# Editing an antibody against a DUF4258 protein

A tryptophan sits on a strand of the target, a DUF4258 domain-containing protein from Gammaproteobacteria, within a site that also spans loops and part of a helix. The binder is an antibody Fv, with residues numbered sequentially along its heavy and light chains. All structures and outcomes here are model predictions, untested by experiment.

Target: MLFSSHAKLRMQQRNISIRQVSNILTSRHSQFTESPHLTPSGDWKCNLQGIAAGDCIEVVLVLKRYEYDPSIFVVTVMIK

Starting antibody: VH: EVQLLESGGDLIQPGGSLRLSCAASGVTLSLNPLSWVRQAPGKGLEWVSIIIGDGYTNYADSVKGRFTISRDNSKNTLYLQMHSLRAEDTAVYYCARLTVLFSMAVWGKGTTVTVSS VL: DIVMTQSPSFLSASVGDRVTITCRASQGIYRALAWYQQKPGKAPKLLIQAASILLSGVPSRFSGSGSGTEFTLTISSLQPEDFATYYCQQYRNFPYTFGQGTKVEIK

Backbone model:
Amino acid sequence: MLFSSHAKLRMQQRNISIRQVSNILTSRHSQFTESPHLTPSGDWKCNLQGIAAGDCIEVVLVLKRYEYDPSIFVVTVMIK
Amino acid sequence: EVQLLESGGDLIQPGGSLRLSCAASGVTLSLNPLSWVRQAPGKGLEWVSIIIGDGYTNYADSVKGRFTISRDNSKNTLYLQMHSLRAEDTAVYYCARLTVLFSMAVWGKGTTVTVSS
Amino acid sequence: DIVMTQSPSFLSASVGDRVTITCRASQGIYRALAWYQQKPGKAPKLLIQAASILLSGVPSRFSGSGSGTEFTLTISSLQPEDFATYYCQQYRNFPYTFGQGTKVEIK
């Protein structure tokens, strides 16, 4: 799981941990707020929202297709 | 809580048509990747079809040209339209909601399709 | 199509045993592999995605490993509720494909 510079800054500013984001991405209870769709580069982009450690967090992410490893690239994080 | 419930399974003759429904609660189906998976009696699991948010669809080779996956967003319902049914289509059909990693995390109870003369 | 082959197809074990199930892909799938548990008359239940990531609520005695073509599911100490059929599934390429299943029964 990789994070953009923007996502790292937002997480630091809002005291959001990597563990909280990981929990949201792996939970069956998390909800898509933007449906997965193909980008021009062939990656899948979506938004996922959930609650982790009391925070309601929305994650904007891309599933990277290069290397054929299911790699999540976190574009940004928002507190709701 | 996310719940999926399939319906529309029936006994039908070869060559017939049938439409399966998957009603959802606790989730907006238009936002979610969704699949149909089937299991013949006493056999393993076979992936049938997928629909992903922007209308992307794909099918197993065994059902291409005969089955169509779709959804009605106003009814929050997923469909599988089946035509030209064969004995080998006899199975329990499950609908499933996919995770962000495209794994099937939420499954319905299944609906039974029997194709027999 | 990517063929998924599980071994063994059938396994007899006792409560408390360490159980290992192997899944082999006919071509490289990186870590795009899921493991499911299914009990008779029930829908499958997702245990593991991305070869090694436990879904929330799955007991920590379940673990997955592997990449490329060779994958394992391990149950470190088998419990009575773990007697079931286990399926691996690749989601690297369409069509998505499952292994034939491994039935774990009480000895």
């Amino acid at each position: 799981m990789l994070f953009s510079s923007h996502a790292k800054l937002r997480m630091q500013q809002r005291n959001i941990s990597i563990r909280q984001v990981s929990n949201i991405l792996t939970s069956r209870h998390s909800q898509f707020t933007e449906s997965p769709h193909l980008t021009p580069s062939g990656d899948w982009k979506c938004n996922l929202q959930g609650i982790a450690a009391g925070d309601c967090i929305e994650v904007v992410l891309v599933l990277k297709r290069y290397e054929y490893d299911p790699s999540i690239f976190v574009v940004t994080v928002m507190i709701k | 809580e996310v719940q999926l419930l399939e319906s529309g399974g029936d006994l039908i003759q070869p060559g017939g048509s049938l439409r399966l429904s998957c009603a959802a609660s606790g989730v907006t189906l238009s936002l979610n990747p969704l699949s149909w998976v089937r299991q013949a009696p006493g056999k393993g699991l076979e992936w049938v079809s997928i629909i992903i948010g922007d209308g992307y669809t794909n099918y197993a080779d065994s059902v291409k040209g005969r089955f169509t996956i779709s959804r009605d967003n106003s009814k929050n319902t997923l469909y599988l339209q089946m035509h030209s049914l064969r004995a080998e289509d006899t199975a329990v059909y499950y609908c499933a909601r996919l995770t962000v990693l495209f794994s099937m995390a939420v499954w319905g109870k299944g609906t039974t399709v029997t194709v027999s003369s | 199509d990517i063929v998924m082959t599980q071994s063994p197809s059938f396994l007899s074990a006792s409560v408390g045993d360490r159980v290992t199930i192997t899944c082999r892909a006919s071509q490289g799938i990186y870590r795009a592999l899921a493991w499911y548990q299914q009990k008779p008359g029930k829908a499958p239940k997702l245990l593991i995605q991305a070869a090694s990531i436990l879904l929330s609520g799955v007991p920590s005695r379940f673990s997955g490993s592997g990449s490329g073509t060779e994958f394992t599911l391990t149950i470190s100490s088998l419990q009575p509720e773990d007697f079931a059929t286990y399926y691996c599934q690749q989601y690297r390429n369409f069509p998505y494909t499952f292994g034939q299943g491994t039935k774990v029964e009480i000895k």

## Heavy N32H

Heavy N32, in CDR-H1, packs against target F32. Would dropping N32H mean missing a better binder?

Result: No, predicted binding is about the same, and the starting design stays. Histidine keeps target F32 and hydrogen-bonds to target Q31, but gains and losses elsewhere may cancel out.

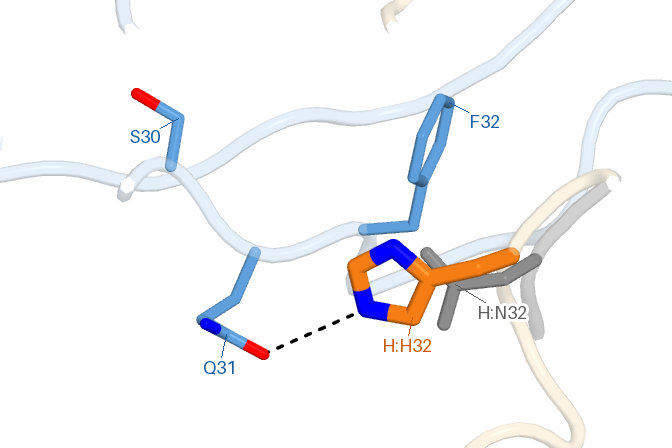
Heavy N32H near target S30, Q31 and F32, with the old side chain gray, the new one orange and target residues blue. In every panel, a dashed line is a polar contact in that particular model; only those that persist from model to model count as bonds in the text.

## Heavy D54F

Heavy D54, in CDR-H2, only grazes target S35 and H37. Is the D54F mutant better, worse or tied?

Result: A predicted tie, so the edit is left behind. Phenylalanine rests against target H37, a contact that is probably too peripheral to matter.

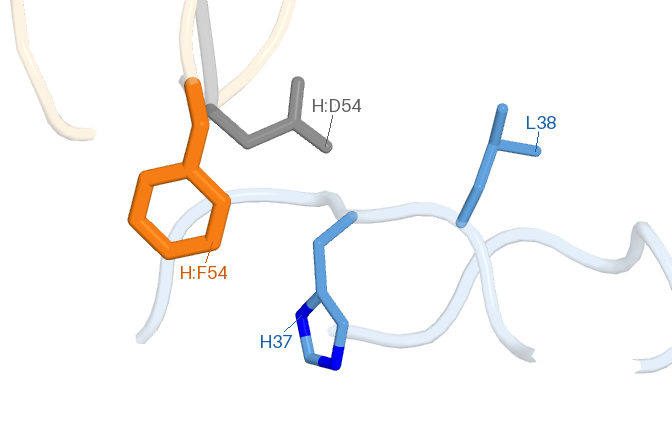
Heavy D54F near target H37 and L38.

## Light Y91H

Light Y91, in CDR-L3, has no lasting contact with the target. How should Y91H rank against the running best?

Result: Above it in predicted binding, and the edit is carried forward. Histidine makes no steady contact in this mutant either, so the contacts leave the gain unexplained.

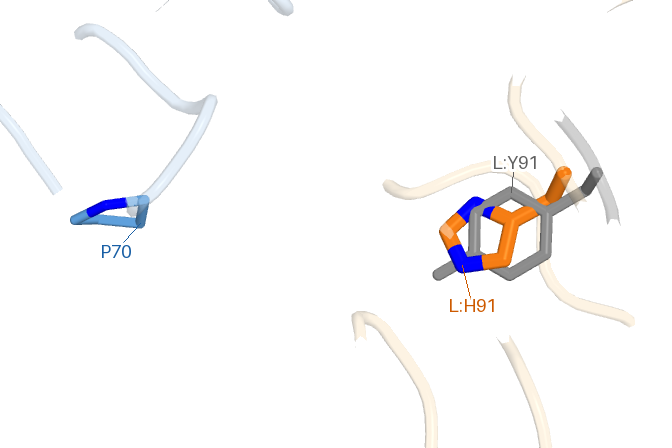
Light Y91H near target P70.

## Heavy V100L

Heavy V100, in CDR-H3, nestles against target F32, L48 and L61. True or false: V100L outperforms the running best.

Result: False, it is predicted to underperform. Leucine keeps target F32 but trades L48 and L61 for L25 and I72. The longer side chain may fit this hydrophobic patch less well.

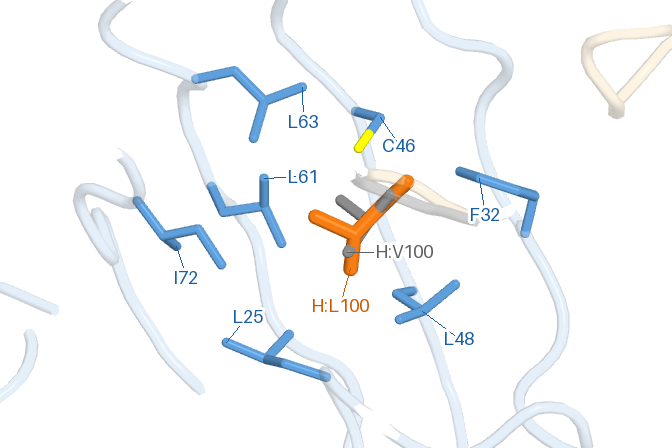
Heavy V100L among target L25, F32, L48, L61 and I72.

## Heavy G53N

Heavy G53, in CDR-H2, hydrogen-bonds through its backbone to target S35. Would discarding G53N sacrifice a better binder?

Result: No, modelled binding is about level, and glycine stays. Asparagine bonds to the backbone of target P36 instead, apparently an even exchange.

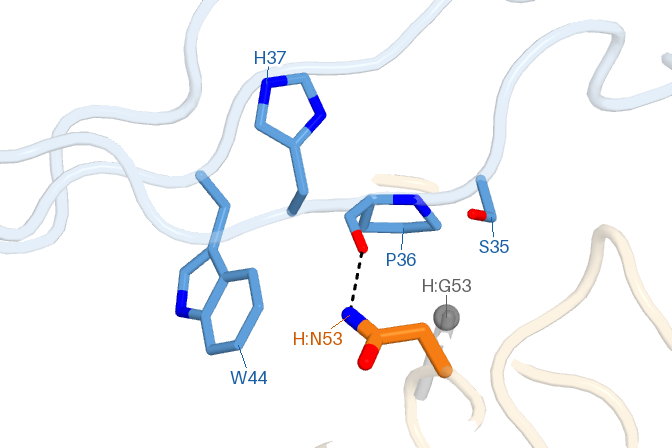
Heavy G53N near target S35, P36, H37 and W44.

## Heavy V100P

Heavy V100 still lies against target F32, L48 and L61. Is V100P better, worse or tied?

Result: Far better in the prediction, and this mutant becomes the running best. Proline keeps those partners and adds target C46, while heavy E1 and V2 come to touch target H29. The compact ring probably fits where leucine is too long, and may also stiffen the loop in a useful shape.

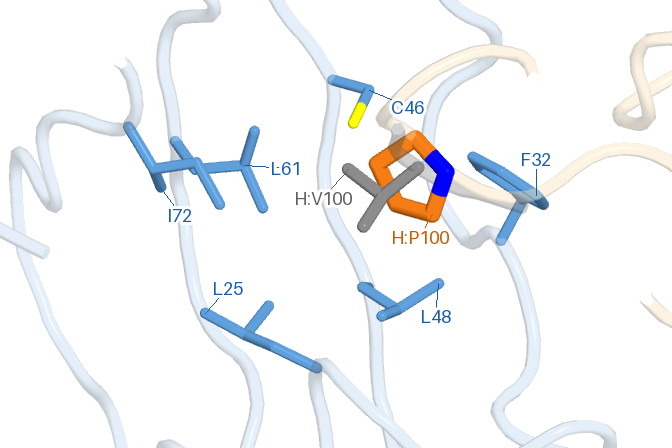
Heavy V100P among target F32, C46, L48 and L61.

## Heavy T28Y

Heavy T28, in CDR-H1, just brushes target Q31. Where does T28Y rank?

Result: Below the running best in predicted binding. Tyrosine finds no stable partner on the target, though losing so faint a contact hardly explains the decline.

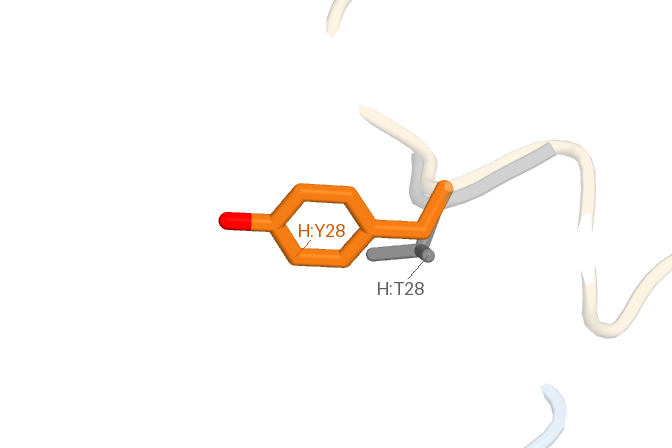
Heavy T28Y, with no target residue close enough to be drawn.

## Heavy I52P

Heavy I52, in CDR-H2, leans on target P36 and W44. True or false: I52P beats the running best.

Result: False, it is predicted to bind far worse. Proline retains target W44 but loses P36, and heavy F102 slips off target L63. Covering both target rings probably takes isoleucine's hydrophobic reach.

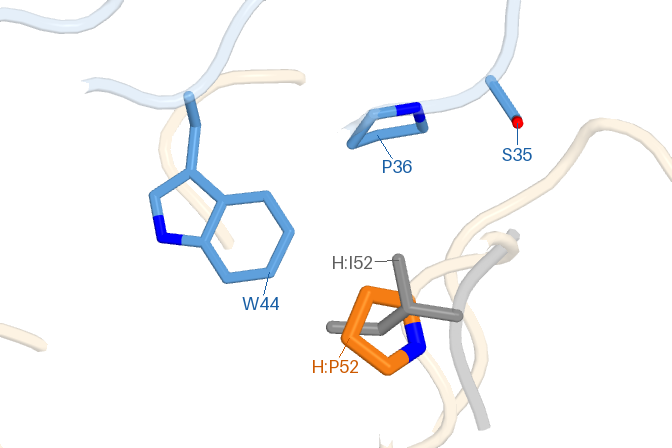
Heavy I52P near target S35, P36 and W44.

## Heavy R97Y

Heavy R97, in CDR-H3, hydrogen-bonds to the backbone of target R28 and S30 and packs against target F32. Would dropping R97Y mean missing a better binder?

Result: No, predicted binding falls sharply. Of these contacts, tyrosine keeps only the bond to target S30, and heavy V2 loses its bond to target H29. Arginine's flexible side chain can donate hydrogen bonds to several backbone carbonyls, which likely helps it hold this loop.

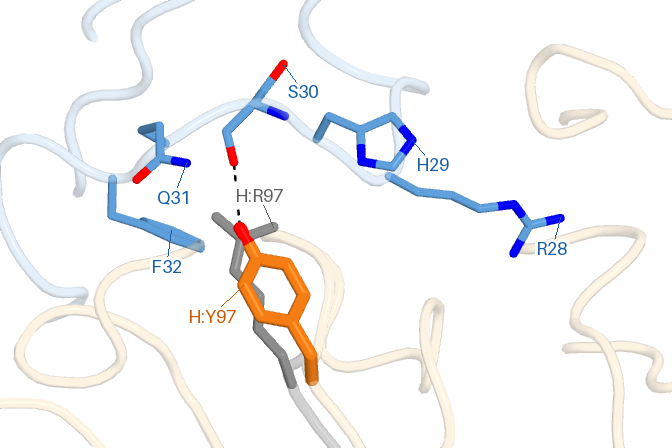
Heavy R97Y beside target R28, H29, S30, Q31 and F32.

## Light S56N

Light S56, in CDR-L2, hydrogen-bonds to the backbone of target T26. Is S56N better, worse or tied?

Result: A computed tie, so serine stays. Asparagine still bonds to target T26 and also reaches N23 and S27. Meanwhile heavy L101 loses target L63 and heavy A105 loses its bond to target R28, perhaps offsetting the gains.

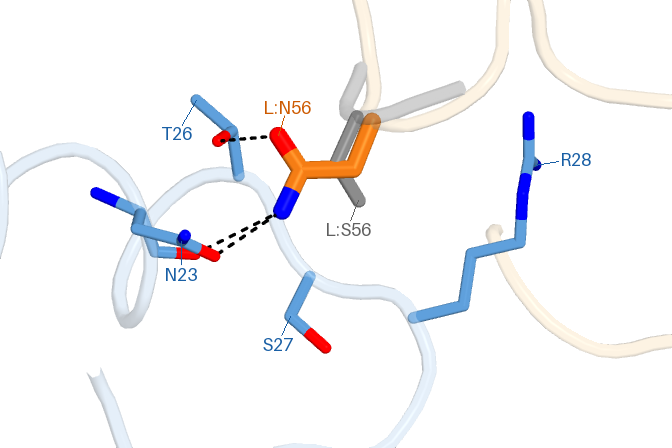
Light S56N near target N23, T26, S27 and R28.

## Heavy F102V

Heavy F102, in CDR-H3, sits against target P36, W44 and L63. How does F102V rank?

Result: Far below the running best in predicted binding. Valine touches target W44 and L63 but misses P36, and the heavy chain's packing against target H29 disappears. A broad aromatic ring probably fills space that valine leaves empty.

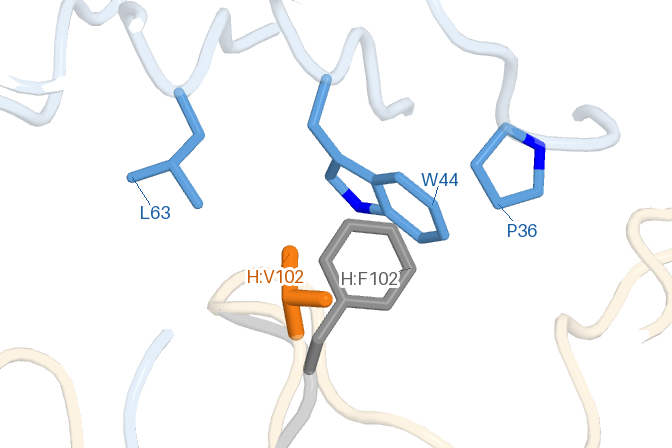
Heavy F102V among target P36, W44 and L63.

## Light R31M

Light R31, in CDR-L1, forms a salt bridge with target D69. True or false: R31M outperforms the running best.

Result: False, it is expected to bind worse. Methionine settles against target P70 instead, and this nonpolar contact evidently falls short of the charge pair it replaces.

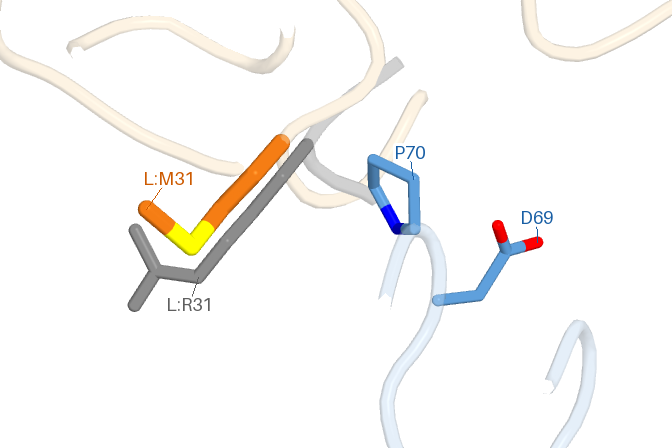
Light R31M near target D69 and P70.

## Heavy I52S

In the running best, heavy I52 spans target P36 and W44. Would discarding I52S cost a better binder?

Result: No, modelled binding is far weaker. Serine holds neither ring, and a new backbone bond from heavy L31 to target S35 does not compensate. As with proline, lost hydrophobic coverage is the likely cause.

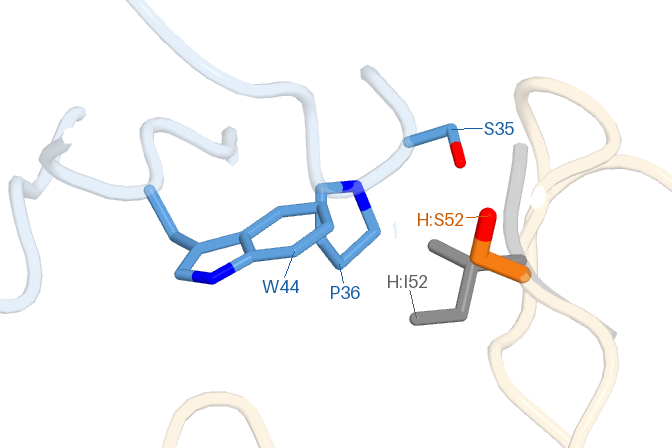
Heavy I52S near target S35, P36 and W44.

## Heavy L101F

Heavy L101, in CDR-H3, packs against target L63 and I72, and its backbone hydrogen-bonds to target Y66. Is L101F better, worse or tied?

Result: Worse, by prediction. Phenylalanine keeps only target I72. The bulkier, flatter side chain may nudge the loop away from its other partners.

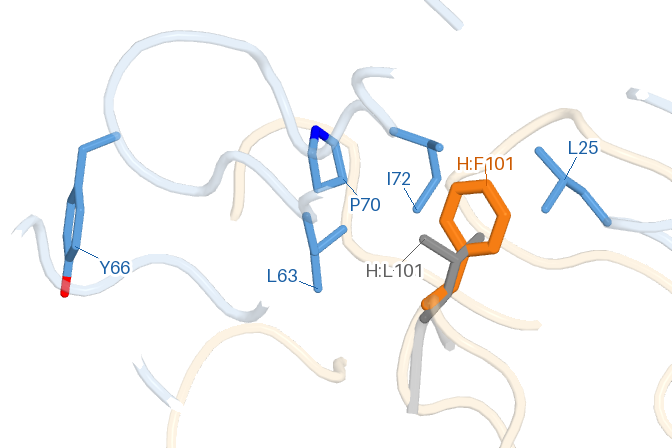
Heavy L101F among target L25, L63, Y66, P70 and I72.

## Light I53G

Light I53, in CDR-L2, makes only glancing contact with target T26. Where does I53G rank?

Result: Below the running best in computed binding. Glycine has no steady target contact. So little contact is lost that added loop flexibility may be the cause, though this is uncertain.

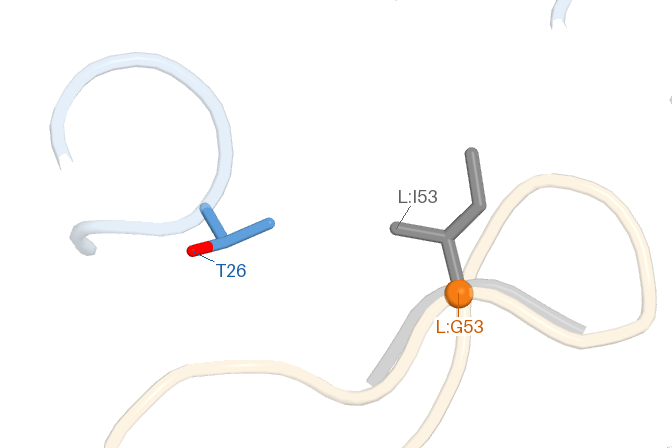
Light I53G near target T26.

## Heavy P33L

Heavy P33, in CDR-H1, rests on target F32 and P36. True or false: P33L beats the running best.

Result: False, it is predicted to bind far worse. Leucine touches target W44 instead. Heavy I52 and F102 both lose target P36, and heavy P100 loses target L61, suggesting that the larger side chain pries the central packing apart.

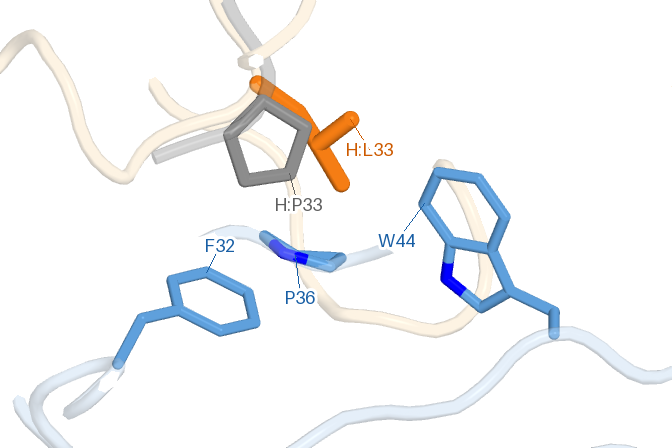
Heavy P33L near target F32, P36 and W44.

## The final design

The best design carries light Y91H and heavy V100P and is predicted to bind far better than the start. In its confidently modelled interface, light H91 packs against and hydrogen-bonds to target Y66, contacts absent when that edit first appears.

Final antibody: VH: EVQLLESGGDLIQPGGSLRLSCAASGVTLSLNPLSWVRQAPGKGLEWVSIIIGDGYTNYADSVKGRFTISRDNSKNTLYLQMHSLRAEDTAVYYCARLTPLFSMAVWGKGTTVTVSS VL: DIVMTQSPSFLSASVGDRVTITCRASQGIYRALAWYQQKPGKAPKLLIQAASILLSGVPSRFSGSGSGTEFTLTISSLQPEDFATYYCQQHRNFPYTFGQGTKVEIK

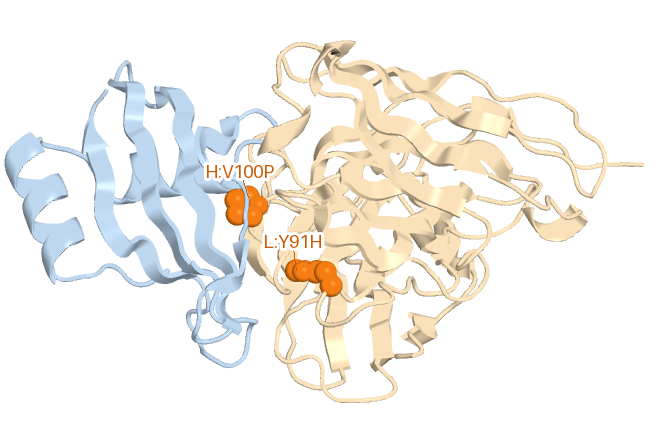
The final complex, with the target pale blue, the antibody pale orange and side chains that differ from the start as orange spheres.

## What this target wants

The predictions favor closely fitted nonpolar side chains at the center of the site. Heavy P100 supplies a compact ring for target F32, C46, L48 and L61, and heavy L101 an aliphatic side chain for target L63 and I72. Around target P36 and W44, the favored set is a small proline at heavy 33, a branched isoleucine at heavy 52 and an aromatic phenylalanine at heavy 102. Every mutant that loses packing on target P36 is predicted to bind far worse.

Around that center, the predictions favor heavy R97 for the backbone of target R28 and S30, a positive charge at light 31 for target D69, and histidine over tyrosine at light 91. New contacts from heavy 32, 53 and 54 or light 56 bring no clear predicted gain.

The models argue against larger side chains at heavy 33, 100 and 101, smaller ones at heavy 52 and 102, and replacing either arginine with an uncharged residue. Even heavy T28 and light I53, which scarcely meet the target, are favored over the replacements tried.